Designing an antibody Fv against a clostridial DUF4879 protein

The target is a DUF4879 domain-containing protein from Clostridia, or possibly one domain of it: MTVGSVSFAAPAAPLTDVMVYAVGSEQYGQYEYLDYDQIRTVEDHGGDPFYIVTADYGYSRQSSRIAKLNGIKLDYIGTEDIDTNGDSIVDVFLHYWDASGQTGGEFTYQATSENAPWNTYSDSIIIR

The starting binder pairs a heavy chain (HC) with a light chain (LC): VH: EVQLEQSGAELMKPGASVKISCKATGYSSKLDPVEWIKQRPGHSLEWIGEIHAVLDLTYYNEKVKGKVTFTADASSNTAYMQLSSLTSEDSAVYYCARAFLGLQYWGQGTTLTVSS VL: DIELTQSPATLSVTPGDSVSLSCRASQSVEKMLHWYQQKSHESPRLLIKYASKSTSGIPSRFSGSGSGTDFTLSINSVETEDFGVYFCQQGKSGQKTFGGGTKLDIK

Here is the predicted structure of the unmutated complex.
Amino acid sequence: MTVGSVSFAAPAAPLTDVMVYAVGSEQYGQYEYLDYDQIRTVEDHGGDPFYIVTADYGYSRQSSRIAKLNGIKLDYIGTEDIDTNGDSIVDVFLHYWDASGQTGGEFTYQATSENAPWNTYSDSIIIR
Amino acid sequence: EVQLEQSGAELMKPGASVKISCKATGYSSKLDPVEWIKQRPGHSLEWIGEIHAVLDLTYYNEKVKGKVTFTADASSNTAYMQLSSLTSEDSAVYYCARAFLGLQYWGQGTTLTVSS
Amino acid sequence: DIELTQSPATLSVTPGDSVSLSCRASQSVEKMLHWYQQKSHESPRLLIKYASKSTSGIPSRFSGSGSGTDFTLSINSVETEDFGVYFCQQGKSGQKTFGGGTKLDIK
């Protein structure tokens, strides 16, 4: 019998939700921040630059993150890590997606939890 | 066009508190997030922190924790930074900045002088 | 905290020279890195966002490159109006940080 001890880092928190967080574009000239239940932007968007920001609540598998505008997969720019309660544990991730050169339409995002129970979450918005 | 207008210069005594405002004008759905930056004469830009009113989040540079408090009034598109227990080390220009694809909009700066 | 180290601290150039300014992060920031210019007695101005994306109204002689930990701001054919201090900033961490700056002087 092995009598040694092994220390492990705590597992990352599972993904519990996603949302479309913000849309920013040359046409509007700033970011439009979205409410949780919002289904359509208030402002018209498009042009270059044109960025869409999604939020993950918890850890998602990078290969599972799929962002599309009008059915066309968007390029990933990067992720901003957010510690929502100041405990030095990151618990919200803002993913930035490049829609530059396009016009508005249906945006969809989905991601799958990196850890158990491996649920998939999605959100969508109509971008004017 | 979004413009950030900061409150005017302040001359304060050590031990006092001061509140600096940053009001956005122009079309916007929300004023969020707002970054606060300090620059002492002859020094680099120092990130003080940010407030994200929609997510009800604040982040402070660890070095200023306990010194600085952020608040915001979304209805007036105004963010506030309060500095407490002022010392001469707090003498600086303070900027607010707002994200649009980076920190594109900057206030004009508020000069704080703490006379020793 | 993610530390950003800028080099050189000061760079003296003749108008018309092309220069590169370095920003190195202590850990990967992916492409979440931005460049600013600050002229004397002015607010900083955003030049380059997300490592390499241009900003409206910024002369095309400014360009950025890099990903991860090593980033470069390039100025092709420096003009006298380019005097000032250049800062990098990372937006990866909730503890945002600026580099120490590179001062660009005319010879």
């Amino acid at each position: 019998m092995t009598v040694g001890s092994v220390s492990f880092a705590a597992p990352a928190a599972p993904l519990t939700d996603v949302m479309v967080y913000a849309v920013g574009s040359e046409q509007y000239g700033q970011y439009e921040y979205l409410d949780y239940d919002q289904i359509r932007t208030v402002e018209d968007h498009g042009g270059d630059p044109f960025y869409i920001v999604t939020a993950d609540y918890g850890y998602s598998r990078q290969s599972s993150r799929i962002a599309k505008l009008n059915g066309i997969k968007l390029d990933y720019i990067g992720t901003e890590d957010i510690d929502t309660n100041g405990d030095s544990i990151v618990d919200v991730f803002l993913h930035y997606w490049d829609a530059s050169g396009q016009t508005g339409g249906e945006f969809t995002y989905q991601a799958t939890s990196e850890n158990a129970p491996w649920n998939t979450y999605s959100d969508s918005i109509i971008i004017r | 066009e979004v413009q950030l207008e900061q409150s005017g210069a302040e001359l304060m005594k050590p031990g006092a508190s001061v509140k600096i405002s940053c009001k956005a004008t122009g079309y916007s759905s929300k004023l969020d997030p707002v970054e606060w930056i300090k620059q002492r004469p002859g020094h680099s830009l120092e990130w003080i922190g940010e407030i994200h009113a929609v997510l009800d989040l604040t982040y402070y540079n660890e070095k200023v924790k306990g010194k600085v408090t952020f608040t915001a009034d979304a209805s007036s598109n105004t963010a506030y930074m309060q500095l407490s227990s002022l010392t001469s080390e707090d003498s600086a220009v303070y900027y607010c900045a707002r994200a649009f694809l980076g920190l594109q909009y900057w206030g004009q700066g508020t000069t704080l002088t703490v006379s020793s | 905290d993610i530390e950003l180290t800028q080099s050189p601290a000061t760079l003296s150039v003749t108008p018309g020279d092309s220069v590169s300014l370095s920003c190195r992060a202590s850990q990967s920031v992916e492409k979440m890195l931005h460049w600013y210019q600050q002229k004397s007695h002015e607010s900083p101005r955003l030049l380059i966002k997300y490592a390499s994306k241009s900003t409206s109204g910024i002369p095309s002689r400014f360009s950025g490159s890099g990903s991860g930990t090593d980033f470069t701001l390039s100025i092709n054919s420096v003009e006298t109006e380019d005097f000032g201090v250049y800062f990098c900033q990372q937006g990866k961490s909730g503890q945002k940080t600026f580099g120490g700056g590179t001062k660009l002087d005319i010879k």

Numbering is sequential along each chain. Binder residues carry HC or LC; all others are the target's. The site includes a tyrosine-rich loop from Tyr28 to Tyr33, a strand from Ile77 to Ile82 bearing acidic Glu80 and Asp81, and the strand residues Tyr21, Tyr51, Tyr96 and Asp98. Nothing here is measured: all structures and binding effects are computational predictions. Each step edits the current lead, initially the starting binder, and is compared with it.

Step 1 makes LC E30L and LC K92H, and predicted affinity turns out much lower. In the lead, LC Glu30 in CDR-L1 hydrogen-bonds to Tyr76 and the Thr79 backbone, while LC Lys92 in CDR-L3 salt-bridges Asp81. Leucine has no polar side chain and histidine is mostly neutral, so both interactions may suffer, though the variant cannot be placed reliably.

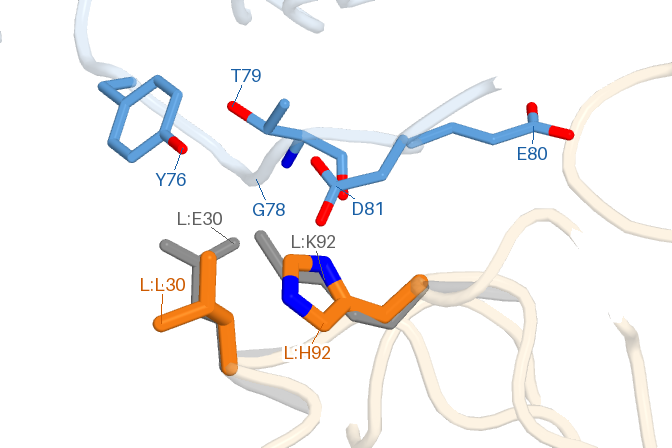
LC K92H and LC E30L near Tyr76, Thr79 and Asp81, with old side chains gray, new ones orange and target residues blue. Throughout, dashed lines are the polar contacts of just the one model drawn; only those that persist from model to model count as bonds in the text.

Step 2: should the binder carry HC L101V and LC Y50D, its affinity is expected to fall. HC Leu101 in CDR-H3 rests against Tyr31, Pro49 and Tyr51; the shorter valine reaches only Tyr51. In CDR-L2, LC Asp50 gains a hydrogen bond to Tyr51 but loses the tyrosine's contact with Tyr96. This largely nonpolar patch seems to prefer bulk.

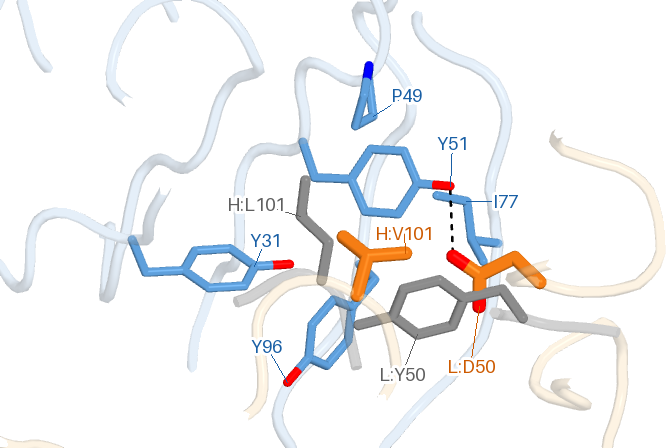
HC L101V and LC Y50D with Tyr31, Pro49, Tyr51, Ile77 and Tyr96.

Step 3 combines HC K30L, HC L55Y, LC M32Q and LC S93Y, and the modelled interaction is greatly weakened. Originally HC Leu55 meets Tyr21 and LC Met32 lies across Gly78 to Glu80 and Tyr96; the other positions are peripheral. Polar glutamine may suit that surface poorly, but without a dependable pose the cause stays open.

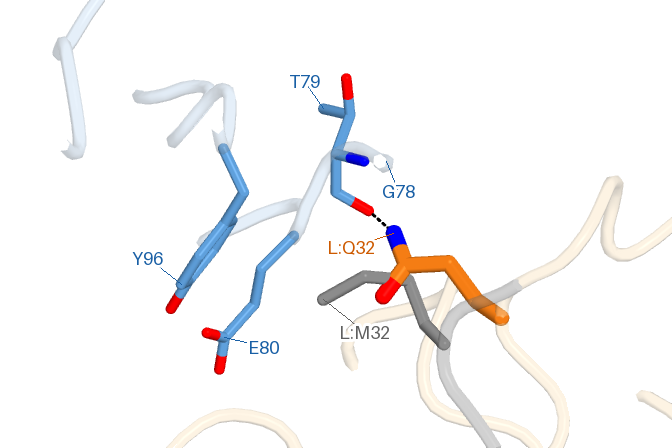
LC M32Q beside Gly78, Thr79, Glu80 and Tyr96.

In step 4, when you put HC S29L and HC F100H into the binder, predicted affinity falls. HC Phe100 in CDR-H3 spreads over Gly24, Ser25 and Gly29 to Tyr31. The smaller histidine hydrogen-bonds to the Gly29 backbone but covers only Gly29 and Gln30, plausibly a poor trade. HC Leu29 loses a marginal contact with Tyr28.

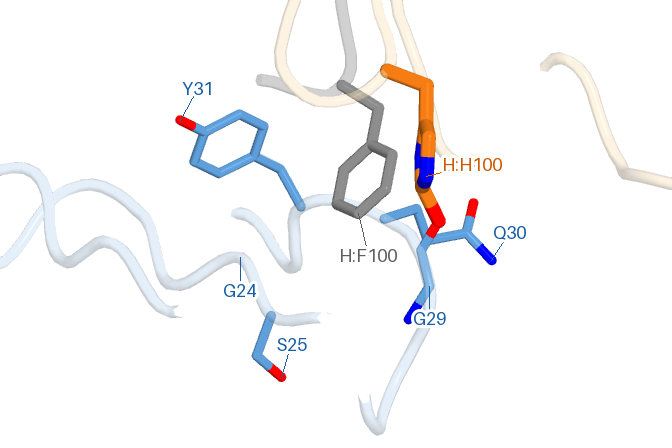
HC F100H with Gly24, Ser25, Gly29, Gln30 and Tyr31.

The step 5 variant, with HC Y27A, HC Y105I, LC G91L and LC K96L, is predicted to bind less strongly. The clearest loss is LC Lys96's salt bridge to Glu80, which leucine cannot form. HC Ala27 gives up a faint contact with Gln30, LC position 91 still just grazes Glu80, and HC position 105 stays off the target.

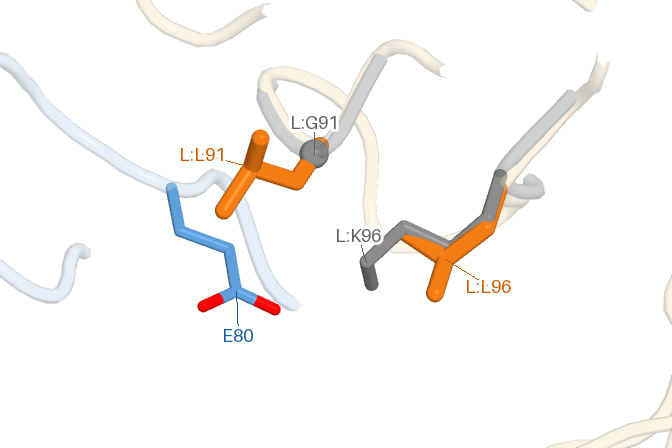
LC G91L and LC K96L beside Glu80.

Here is the takeaway for step 6, HC H52F with LC K92R: predicted binding deteriorates. HC Phe52 in CDR-H2 meets Ile82, where histidine only brushed Tyr21. LC Arg92 keeps the lysine's salt bridge and hydrogen bonds, and leans on Thr79 instead of Asp81. These contacts do not explain the decline.

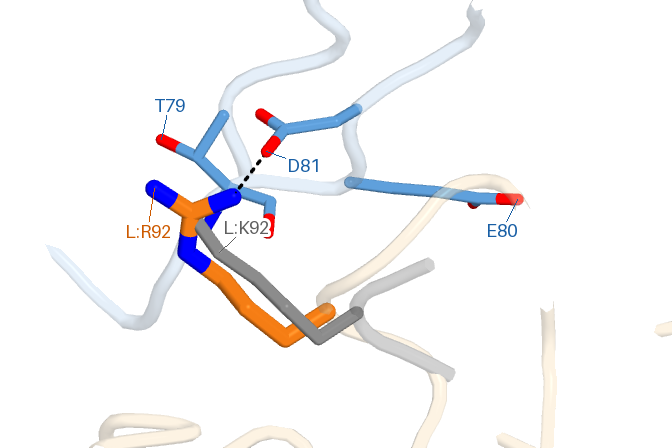
LC K92R with Thr79, Glu80 and Asp81.

Step 7 makes HC H52L, HC A99D, HC F100Y and LC K92S, and predicted affinity turns out higher. This becomes the current lead. HC Leu52 settles against Tyr33, and the unchanged LC Glu30 now also packs against Tyr76 and Gly78. Yet HC Tyr100 covers only Gln30, HC Asp99 makes no lasting contact, and LC Ser92 loses the salt bridge while keeping hydrogen bonds to the Thr79 and Asp81 backbone. Added packing may outweigh the losses, but no single edit can take the credit.

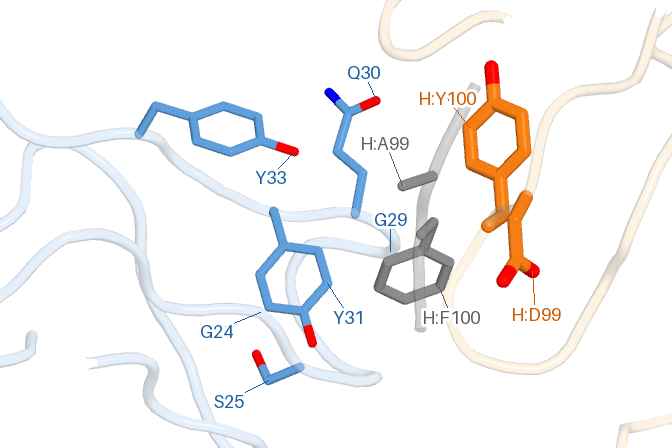
HC F100Y and HC A99D near Gly24, Gln30, Tyr31 and Tyr33.

Step 8: should the binder carry HC L55F, LC E30L, LC Y50L and LC K96Y, its affinity is expected to fall steeply. These edits alter the packing on Tyr21, Tyr33 and Tyr51, and remove the groups that bond to Tyr76 and Glu80. Losing those polar anchors may matter, though no trustworthy pose emerges.

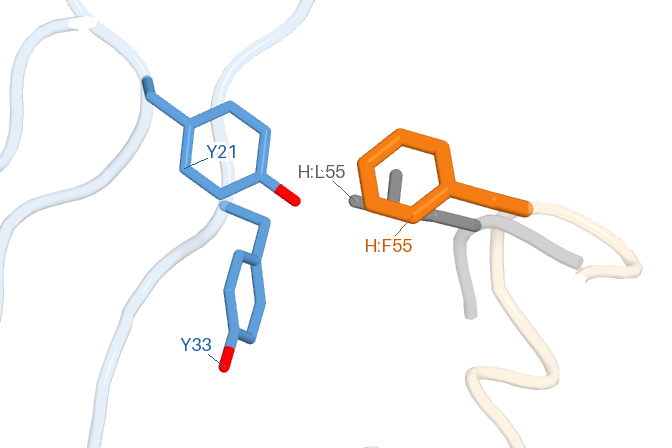
HC L55F, laid onto the earlier design's pose, with Tyr21 and Tyr33.

Step 9 pairs HC L31I with HC L101F, and the modelled interaction is greatly weakened. HC Phe101 keeps the leucine's contacts with Gly24, Tyr31 and Tyr51, exchanging Ser25 and Gln30 for Pro49. HC position 31 has no steady contact before or after. LC Lys31 lets go of Ile77, but new contacts form elsewhere, leaving so large a drop unexplained.

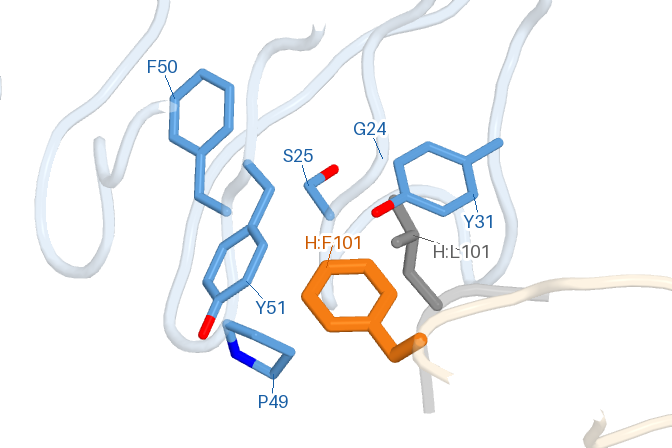
HC L101F with Gly24, Tyr31, Pro49 and Tyr51, the old binder laid onto the new pose.

In step 10, when you put HC L101F and LC S92R into the binder, predicted affinity rises, and both edits are carried forward. The pose shifts, and HC Phe101 sits among Gly24, Tyr31, Pro49, Phe50 and Tyr51, surroundings that suit a ring. LC Arg92 restores the Asp81 salt bridge and packs against Thr79. LC Lys31 loses Ile77 here too, so step 9's drop may instead involve HC L31I. Both new residues have appeared in poorer variants: context matters.

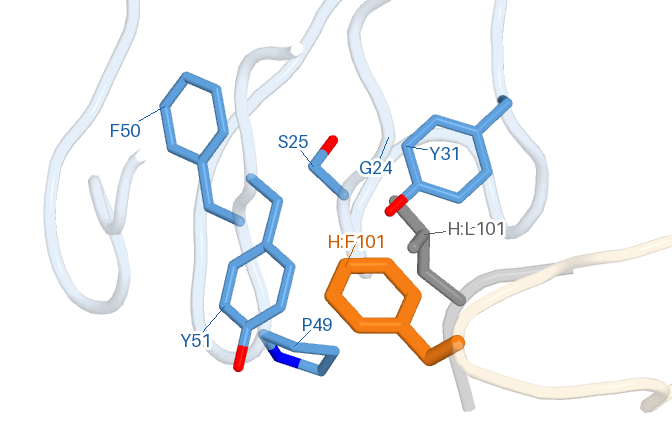
HC L101F with Tyr31, Pro49, Phe50 and Tyr51, the old binder laid onto the new pose.

The step 11 variant, with HC Q104D and LC G94K, is predicted to bind more strongly and becomes the current lead. LC Lys94 in CDR-L3 keeps the glycine's backbone bond to Asp81, adding a salt bridge to Glu80 and packing on Ile82. A long, positive side chain plausibly suits this acidic strand. HC Asp104, like the glutamine, stays off the target, but the pose shifts again and the backbone of HC Ser28 to HC Lys30 now bonds to Gln30.

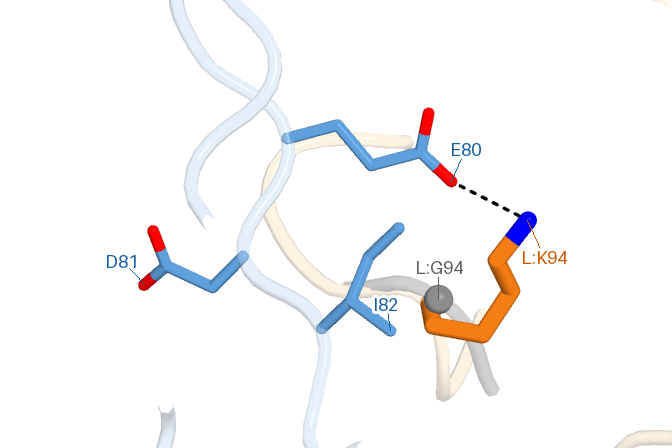
LC G94K with Glu80, Asp81 and Ile82.

The takeaway for step 12, LC E30I with LC Y50I, is that predicted binding deteriorates sharply. Both isoleucines keep the packing partners: Tyr76 and Gly78 for the first, Tyr51 and Ile77 for the second. However, LC Glu30's hydrogen bonds vanish, and LC Lys49 and LC Lys53 lose some packing. Nonpolar contact alone seems insufficient.

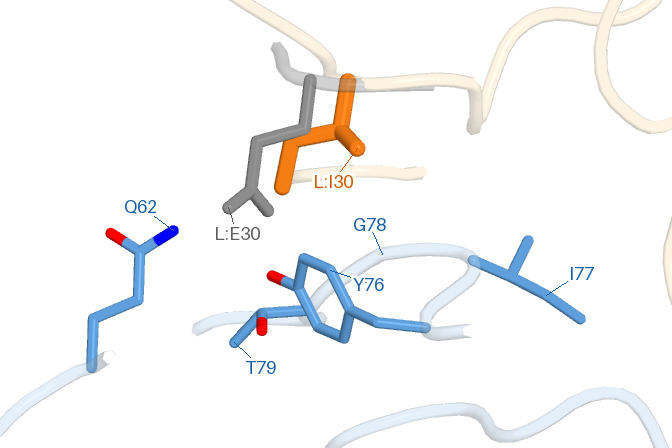
LC E30I with Tyr76, Ile77, Gly78 and Thr79.

Step 13 makes HC V54L and HC Y100V, and predicted affinity turns out much lower. By now HC Tyr100 covers Gly24 and Gly29 to Tyr31 and hydrogen-bonds to the Ser25 and Gln30 backbone. Valine, with neither ring nor hydroxyl, touches only Gln30. HC Leu54 loses Tyr33, and CDR-H1 backbone bonds to Gln30 disappear, suggesting a wider loosening.

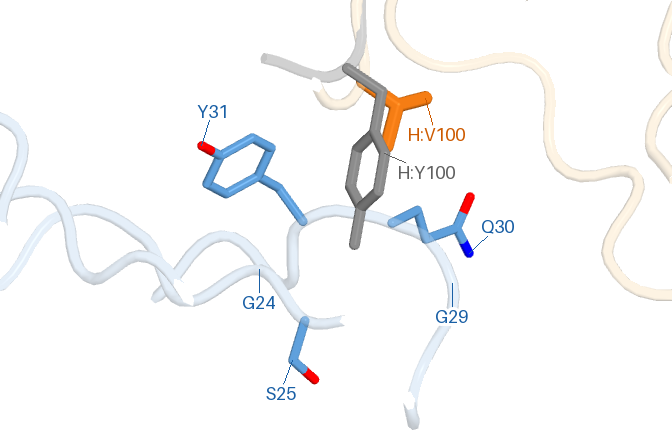
HC Y100V with Gly24, Ser25, Gly29, Gln30 and Tyr31.

Step 14: should the binder carry HC D32N and HC P33E, both in CDR-H1, its affinity is expected to fall. HC Asp32 hydrogen-bonds to Gln30 and the Tyr31 backbone, whereas asparagine merely grazes Tyr33. HC Glu33 keeps the proline's Tyr31 contact and adds a hydrogen bond to Tyr33, but nearby backbone bonds to Gln30 are lost. The charge and the rigid proline may together position this loop.

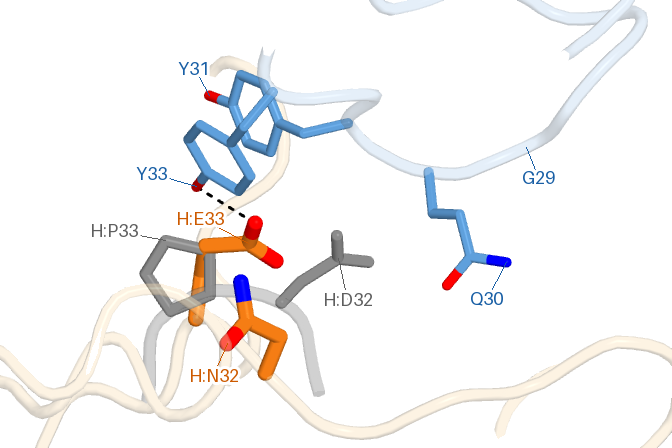
HC D32N and HC P33E with Gln30, Tyr31 and Tyr33.

The best design comes from step 11 and carries HC H52L, A99D, F100Y, L101F and Q104D with LC K92R and G94K. Its interface is modelled with confidence, and it is predicted to bind far better than the start: VH: EVQLEQSGAELMKPGASVKISCKATGYSSKLDPVEWIKQRPGHSLEWIGEILAVLDLTYYNEKVKGKVTFTADASSNTAYMQLSSLTSEDSAVYYCARDYFGLDYWGQGTTLTVSS VL: DIELTQSPATLSVTPGDSVSLSCRASQSVEKMLHWYQQKSHESPRLLIKYASKSTSGIPSRFSGSGSGTDFTLSINSVETEDFGVYFCQQGRSKQKTFGGGTKLDIK

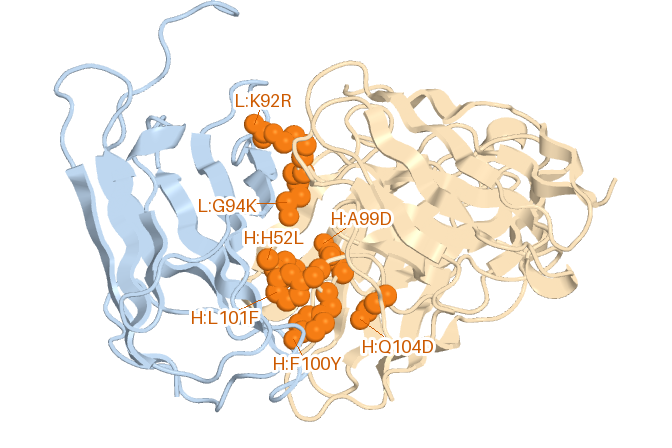
The final complex, with the target pale blue, the binder pale orange and side chains that differ from the start as orange spheres.

What does this target want? Since edits came in groups, each preference is an inference. On the heavy chain, the predictions favor large aromatics, HC Tyr100 against the Gln30 loop and HC Phe101 by Tyr31 and Tyr51, supported by HC Asp32, HC Pro33 and aliphatic residues at HC 52, 54 and 55 on Tyr33. On the light chain, they favor hydrogen-bonding LC Glu30 at Tyr76 and Thr79, nonpolar LC Met32 by Tyr96, aromatic LC Tyr50 on Tyr51 and Ile77, and positive charges facing the acids: LC Arg92 at Asp81, LC Lys94 at Glu80 and LC Lys53 at Asp98. They argue against shrinking HC 100, HC 101 or LC 50, making LC 30 or LC 96 hydrophobic, and disturbing the hold of CDR-H1 on Gln30.